The starting design is a nanobody modelled against an Hpt domain-containing protein from Eisenbergiella tayi. Every structure and binding outcome here is a computational estimate, and none has been measured.

Target sequence: MKFLKMVLKDTSFKDLCDAMEEQDYEKAFRAVHTLKGVLLNLGLTVQGRYAAALTEALRGRQENEEIKPLFTQLVSSYGEMCSAIKELAETSETGGIQNG

Starting nanobody: EVKLVESGGGLVQPGGSLRLSCAASGSLSNFLAIGWYRQTPGKQRDLVADIIAGVKLNYGDSVKGRFTISRDNTKNTVYLQMNSLKPEDTAVYYCYGEDFTLNDYWGQGTQVTVSS

Modelled complex:
């Protein structure tokens, strides 16, 4: 439940995705730095480590060859997290684990 | 509001090719995930291919190497190029999108039939 609440309320991941599409590396750095803090505060260590690596690659606020591979890794891990959250929410809502 | 409209389905012989298109009513940047599922009668929809945040491509095991997903942001359109088609690829193909708050959006589906 707390992870679903974070996904619904936190805008930093979408802001990062928008910034990367625009090639706005100042905005991308600010977004991933915020996202890193959110993920680590919730104990999402795997996603947080990917966000931390991308934060360091973006610290210079300019294009380099590490950014896109690191962004892709973060996207993959974040997407897997969202799928797991959605599956758990659907299971709880349908009562598929237990009668009632 | 959000609408996804498929086109490009039809009848094709085994070994043939088709290209499906999915036109979105809004910007593709609004989707966390966008892509294609397929369904045969009596079965659940299966992932064919999707794009996560514009950068991570995923494919179902049975279509890897034969199908290619792509997008054109200026046309708000996602494509599925299907090569080396087999009878088991016969299905209704649905465009699927998921926004950043995890809401799902489905197209009406387009029939793909690979020869008798």
């Amino acid at each position: 439940m707390k992870f679903l609440k974070m996904v619904l309320k936190d805008t930093s991941f979408k802001d990062l995705c928008d910034a990367m599409e625009e090639q706005d590396y100042e905005k991308a750095f600010r977004a991933v730095h915020t996202l890193k803090g959110v993920l680590l505060n919730l104990g999402l260590t795997v996603q947080g480590r990917y966000a931390a690596a991308l934060t360091e690659a973006l610290r210079g606020r300019q294009e380099n060859e590490e950014i896109k591979p690191l962004f892709t890794q973060l996207v993959s891990s974040y997407g897997e997290m969202c799928s797991a959250i959605k599956e758990l929410a659907e299971t709880s809502e349908t009562g598929g684990i237990q009668n009632g | 509001e959000v609408k996804l409209v498929e086109s490009g389905g039809g009848l094709v012989q085994p070994g043939g090719s088709l290209r499906l298109s999915c036109a979105a009513s809004g910007s593709l940047s609004n989707f966390l995930a966008i892509g294609w599922y397929r369904q045969t009668p009596g079965k659940q929809r299966d992932l064919v291919a999707d794009i996560i945040a514009g950068v991570k491509l995923n494919y179902g095991d049975s279509v890897k190497g034969r199908f290619t997903i792509s997008r054109d942001n200026t046309k708000n359109t996602v494509y599925l190029q299907m090569n080396s088609l087999k009878p088991e690829d016969t299905a209704v193909y649905y465009c699927y999108g998921e926004d950043f708050t995890l809401n799902d959006y489905w197209g009406q589906g387009t029939q793909v039939t690979v020869s008798s």

Numbering runs sequentially along each chain, without an antibody scheme. The nanobody sits on a helical face of the target. In CDR1, L32 rests on target C82. In CDR2, I52, A53 and V55 gather around target V75, with V55 also reaching F71 and K56 lying against S76. Framework residues R71 and N73 form a salt bridge and a hydrogen bond, respectively, with target E21.

In CDR3, F100 covers target F13, K14 and C17, T101 meets L8, and L102 touches V7 and C82. Target K86 makes a hydrogen bond to binder Y96 and salt bridges to E98 and D104, the latter also near target E90. Each variant is compared with the incumbent, the best design so far.

## Variant 1: F100->E

The CDR3 mutation F100->E is far inferior by the score. The phenylalanine lies across target F13, K14 and C17, whereas the glutamate variant cannot be placed with confidence. A carboxylate could in principle pair with K14, but this largely nonpolar patch probably needs a hydrophobic cover.

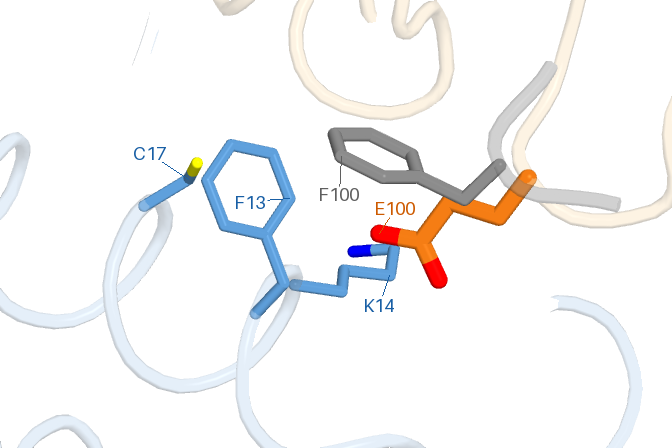
F100->E laid onto the earlier design's pose near target F13, K14 and C17, with the old side chain gray, the new one orange and target residues blue. Dashes in these pictures mark polar contacts in a single prediction; some don't hold up in repeat predictions, and the text doesn't count them.

## Variant 2: A53->Y

With A53->Y in CDR2, the score marks the variant as far inferior. Alanine's methyl group rests on target V75, and with tyrosine no reliable pose emerges. The likely difficulty is that a large ring has too little room here.

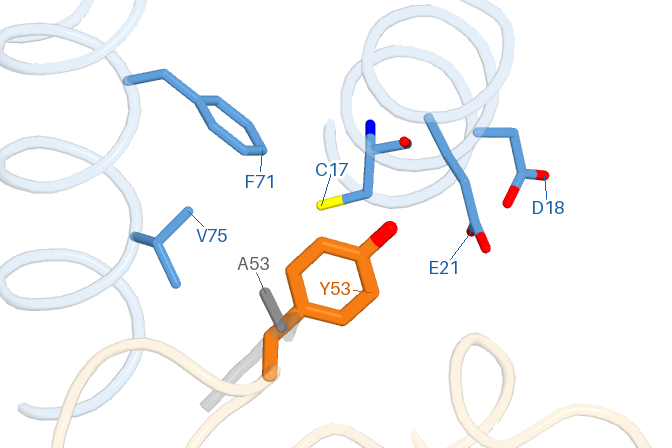
A53->Y with target C17, D18, E21, F71 and V75.

## Variant 3: S29->R

S29->R in CDR1 is superior by the score and becomes the incumbent. Serine only grazes target K14 and D18, while arginine forms salt bridges with D18 and E22. Its length and positive charge appear well matched to this acidic stretch of helix.

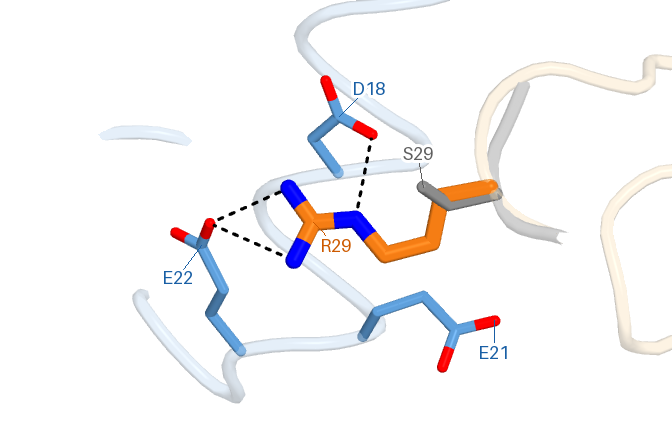
S29->R beside target D18, E21 and E22.

## Variant 4: I52->M

Adding I52->M in CDR2 gives a superior score, so it is carried forward with R29. Isoleucine contacts target V75; methionine keeps that contact and extends to G79. Binder L32 also gains contact with target F13. Glycine leaves an opening on a helix surface, which a long, flexible side chain plausibly fills.

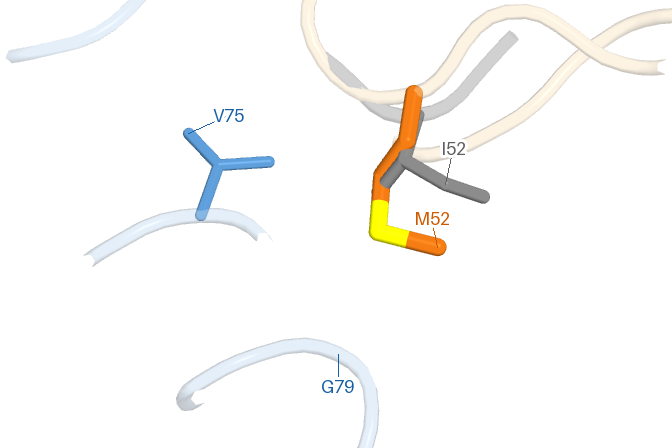
I52->M against target V75 and G79.

## Variant 5: F100->W

F100->W in CDR3 proves inferior by the score. Tryptophan covers the same target residues as phenylalanine: F13, K14 and C17. Elsewhere, binder A53 picks up target C17, while binder L32 loses C82. The larger ring may shift the neighbouring loops, though these contacts do not clearly explain the decline.

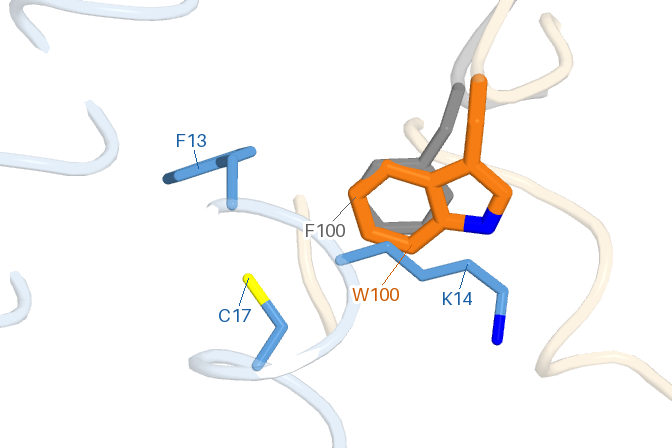
F100->W over target F13, K14 and C17.

## Variant 6: V55->L

The score rates V55->L, in CDR2, inferior to the incumbent. Valine touches target F71 and V75; leucine keeps F71 but trades V75 for T72. Binder L32, K56 and T101 lose their contacts with target F13, T72 and L8, respectively, although R29 and L102 gain some packing. One extra carbon seems enough to disturb the seating of all three loops.

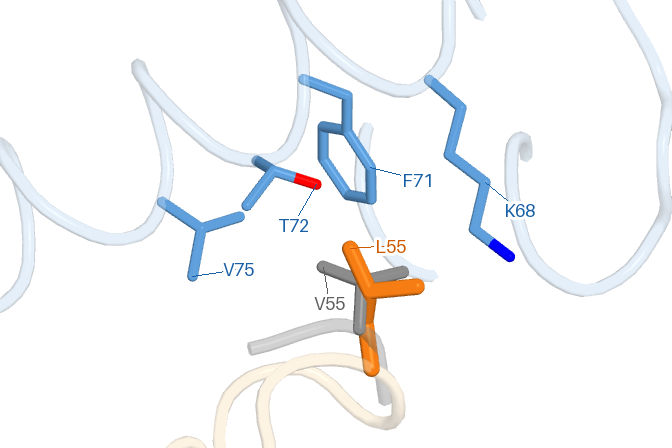
V55->L among target K68, F71, T72 and V75.

## Variant 7: F100->I

F100->I in CDR3 scores as far inferior. The ring over target F13, K14 and C17 is gone, and the model finds no dependable pose. Isoleucine is hydrophobic, so that property alone appears insufficient. Together with glutamate and tryptophan, it suggests a preference for a flat ring of phenylalanine's size.

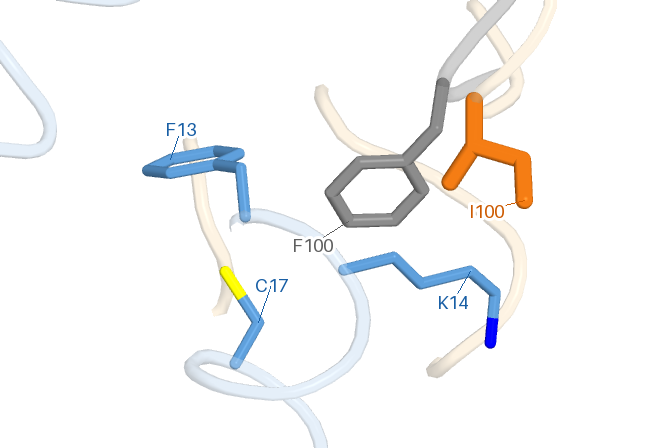
F100->I laid onto the earlier design's pose, with target F13, K14 and C17.

## Variant 8: L102->N

Also in CDR3, L102->N is far inferior by the score. The incumbent's leucine nestles against target V7, C82 and K86. Asparagine contacts only L8, which binder T101 no longer touches. Although similar in size to leucine, its amide is probably costly to bury among mostly nonpolar groups.

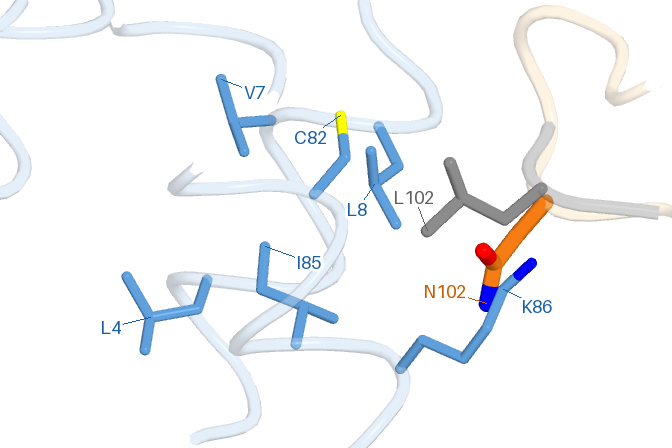
L102->N amid target L4, V7, L8, C82, I85 and K86.

## Variant 9: L102->K

L102->K yields a far inferior score. Lysine retains target C82 and reaches L8, but gives up leucine's contacts with V7 and K86. The salt bridge from binder E98 to target K86 disappears, as does packing by binder L32 on C82 and T101 on L8. A positive tip probably suits neither the nonpolar site nor the adjacent K86.

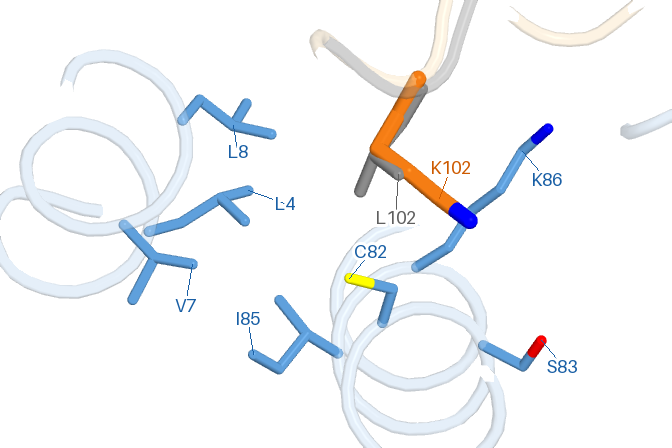
L102->K amid target L4, V7, L8, C82, S83, I85 and K86.

## Variant 10: D104->K

The CDR3 charge reversal D104->K is inferior by the score. Aspartate forms a salt bridge with target K86, whereas lysine merely brushes K86 and E90. Binder L102 shifts from target V7 to L8, and binder K56 and T101 lose packing. The variant apparently gives up one ion pair without gaining another at E90.

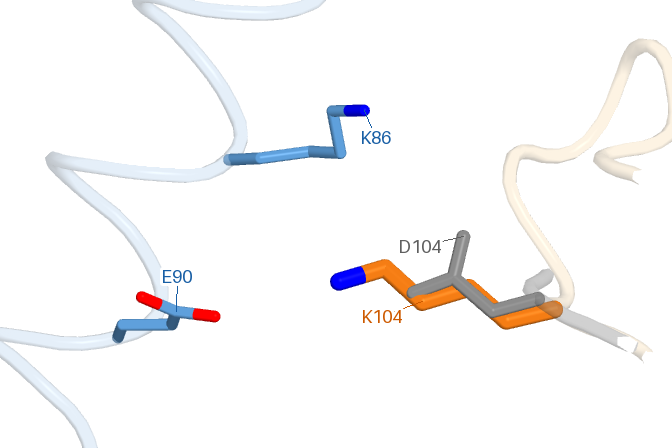
D104->K near target K86 and E90.

## Variant 11: E98->R

By the score, the CDR3 charge reversal E98->R is superior, and it joins R29 and M52 in the incumbent. Glutamate's salt bridge with target K86 gives way to arginine packing against that lysine, despite their like charges. Binder L102 gains a backbone hydrogen bond to K86, while D104 keeps its salt bridge but sits near the like-charged target E90. The new packing and hydrogen bond may outweigh the repulsion, an outcome that charge alone would not suggest.

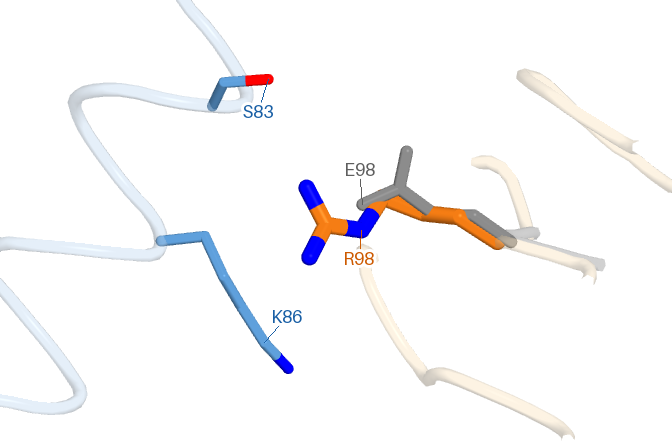
E98->R alongside target S83 and K86.

## Variant 12: R98->Y

R98->Y comes out inferior on the score. Arginine lies against target K86, but tyrosine scarcely reaches it. Binder L102 loses its backbone hydrogen bond and moves from target V7 to L8 and I85, while T101 loses L8. A hydrogen bond from binder Y96 to K86 appears, yet seems not to make up for the altered CDR3 fit.

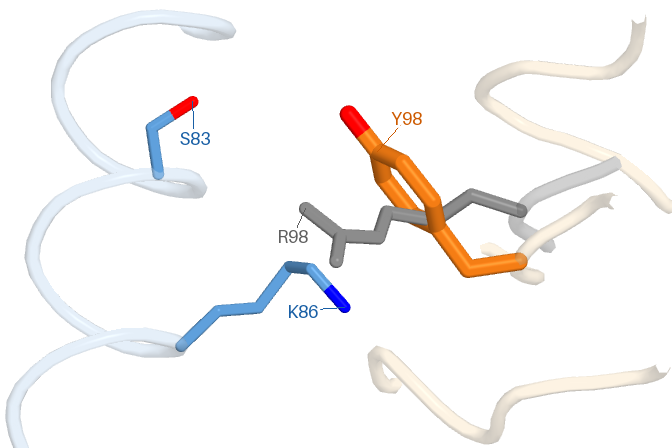
R98->Y alongside target S83 and K86.

## Variant 13: R29->Y

In CDR1, R29->Y is inferior by the score. Arginine bridges to target D18 and E22 and lies along E21 and E22; tyrosine keeps only the packing on E21. Since neither serine nor tyrosine matches arginine, charge pairing probably matters more here than bulk.

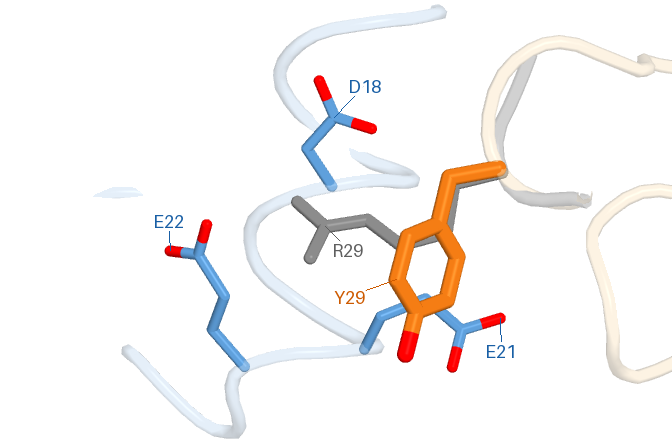
R29->Y beside target D18, E21 and E22.

## Variant 14: R98->K

The score places R98->K as inferior to the incumbent. Lysine preserves the charge but makes only glancing contact with target K86. As with tyrosine, binder L102 slips from target V7 to L8, and T101 loses L8. Arginine's advantage therefore seems to lie in its reach and shape rather than simply its positive charge.

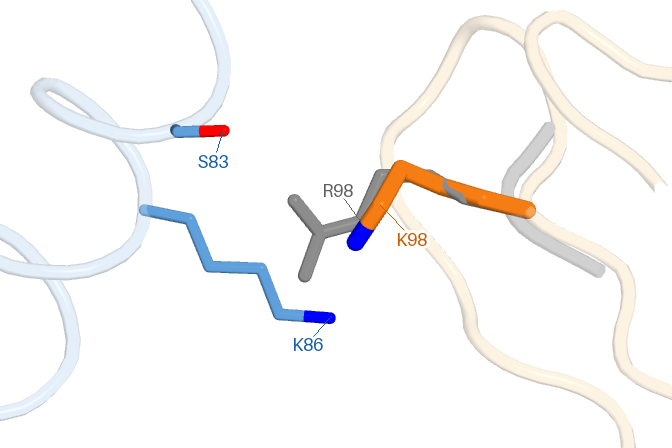
R98->K alongside target S83 and K86.

## Variant 15: L102->G

With L102->G in CDR3, the score is far inferior. The backbone hydrogen bond to target K86 survives, but packing on V7 and C82 vanishes with the side chain. Binder T101 loses target L8, while R98 gains a hydrogen bond to S83. Alongside asparagine and lysine, glycine suggests that this site needs filling with nonpolar bulk.

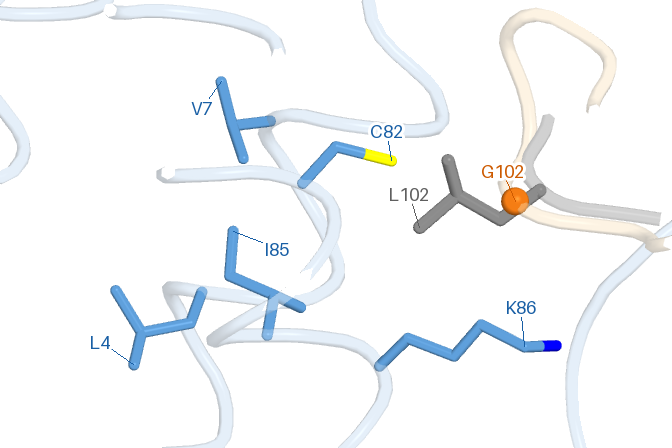
L102->G amid target L4, V7, C82, I85 and K86.

## Variant 16: G54->D

G54->D in CDR2 is far inferior by the score. Glycine hardly touches target E21, whereas aspartate brings a second negative charge close to it. Binder R29 gains a salt bridge to E21 and R98 a hydrogen bond to target S83. Repulsion probably outweighs these gains, though losing glycine's backbone freedom could also contribute.

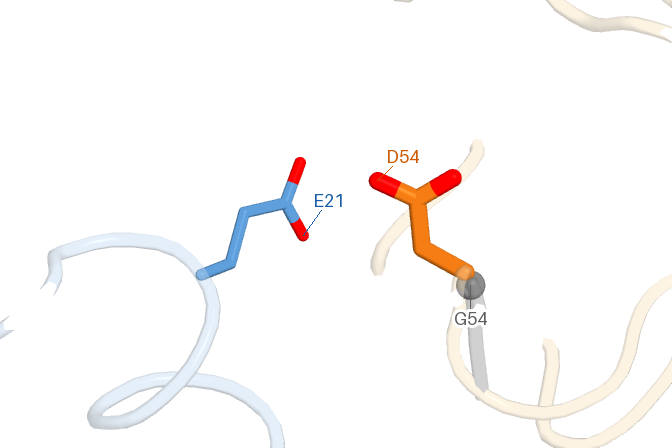
G54->D next to target E21.

## What the target wants

The best design overall is variant 11, carrying S29->R, I52->M and E98->R. It is far superior to the start by the score, and its predicted interface is confident.

Final nanobody: EVKLVESGGGLVQPGGSLRLSCAASGSLRNFLAIGWYRQTPGKQRDLVADIMAGVKLNYGDSVKGRFTISRDNTKNTVYLQMNSLKPEDTAVYYCYGRDFTLNDYWGQGTQVTVSS

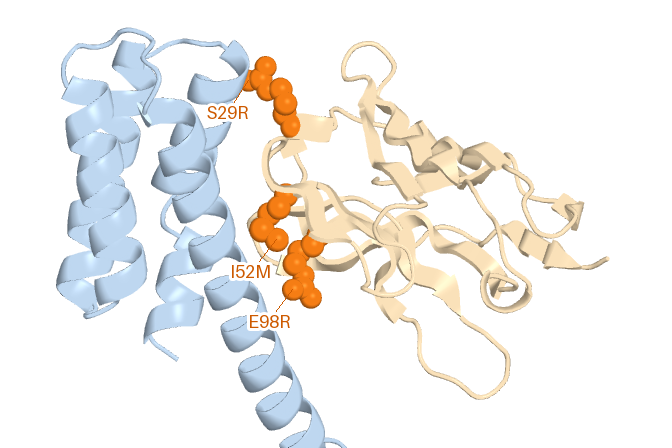
The whole final complex, with the target pale blue, the binder pale orange and side chains that differ from the start as orange spheres.

The predictions favor a closely fitted hydrophobic core. In CDR3, that means phenylalanine at 100 over target F13, K14 and C17, and leucine at 102 against V7 and C82. In CDR2, it means a long, flexible methionine at 52 spanning target V75 and G79, with compact alanine at 53 and valine at 55. Binder L32, K56 and T101 add packing but were never varied.

Around this core, the predictions favor arginine at 29 for target D18 and E22, with the untested R71 and N73 holding E21. Target K86 is best served by arginine packing from 98, a backbone hydrogen bond from 102 and an acid at 104.

They disfavor extra bulk at 53, 55 and 100, loss of the ring at 100, a polar or absent side chain at 102, a positive charge at 104, and an acid at 54 beside target E21.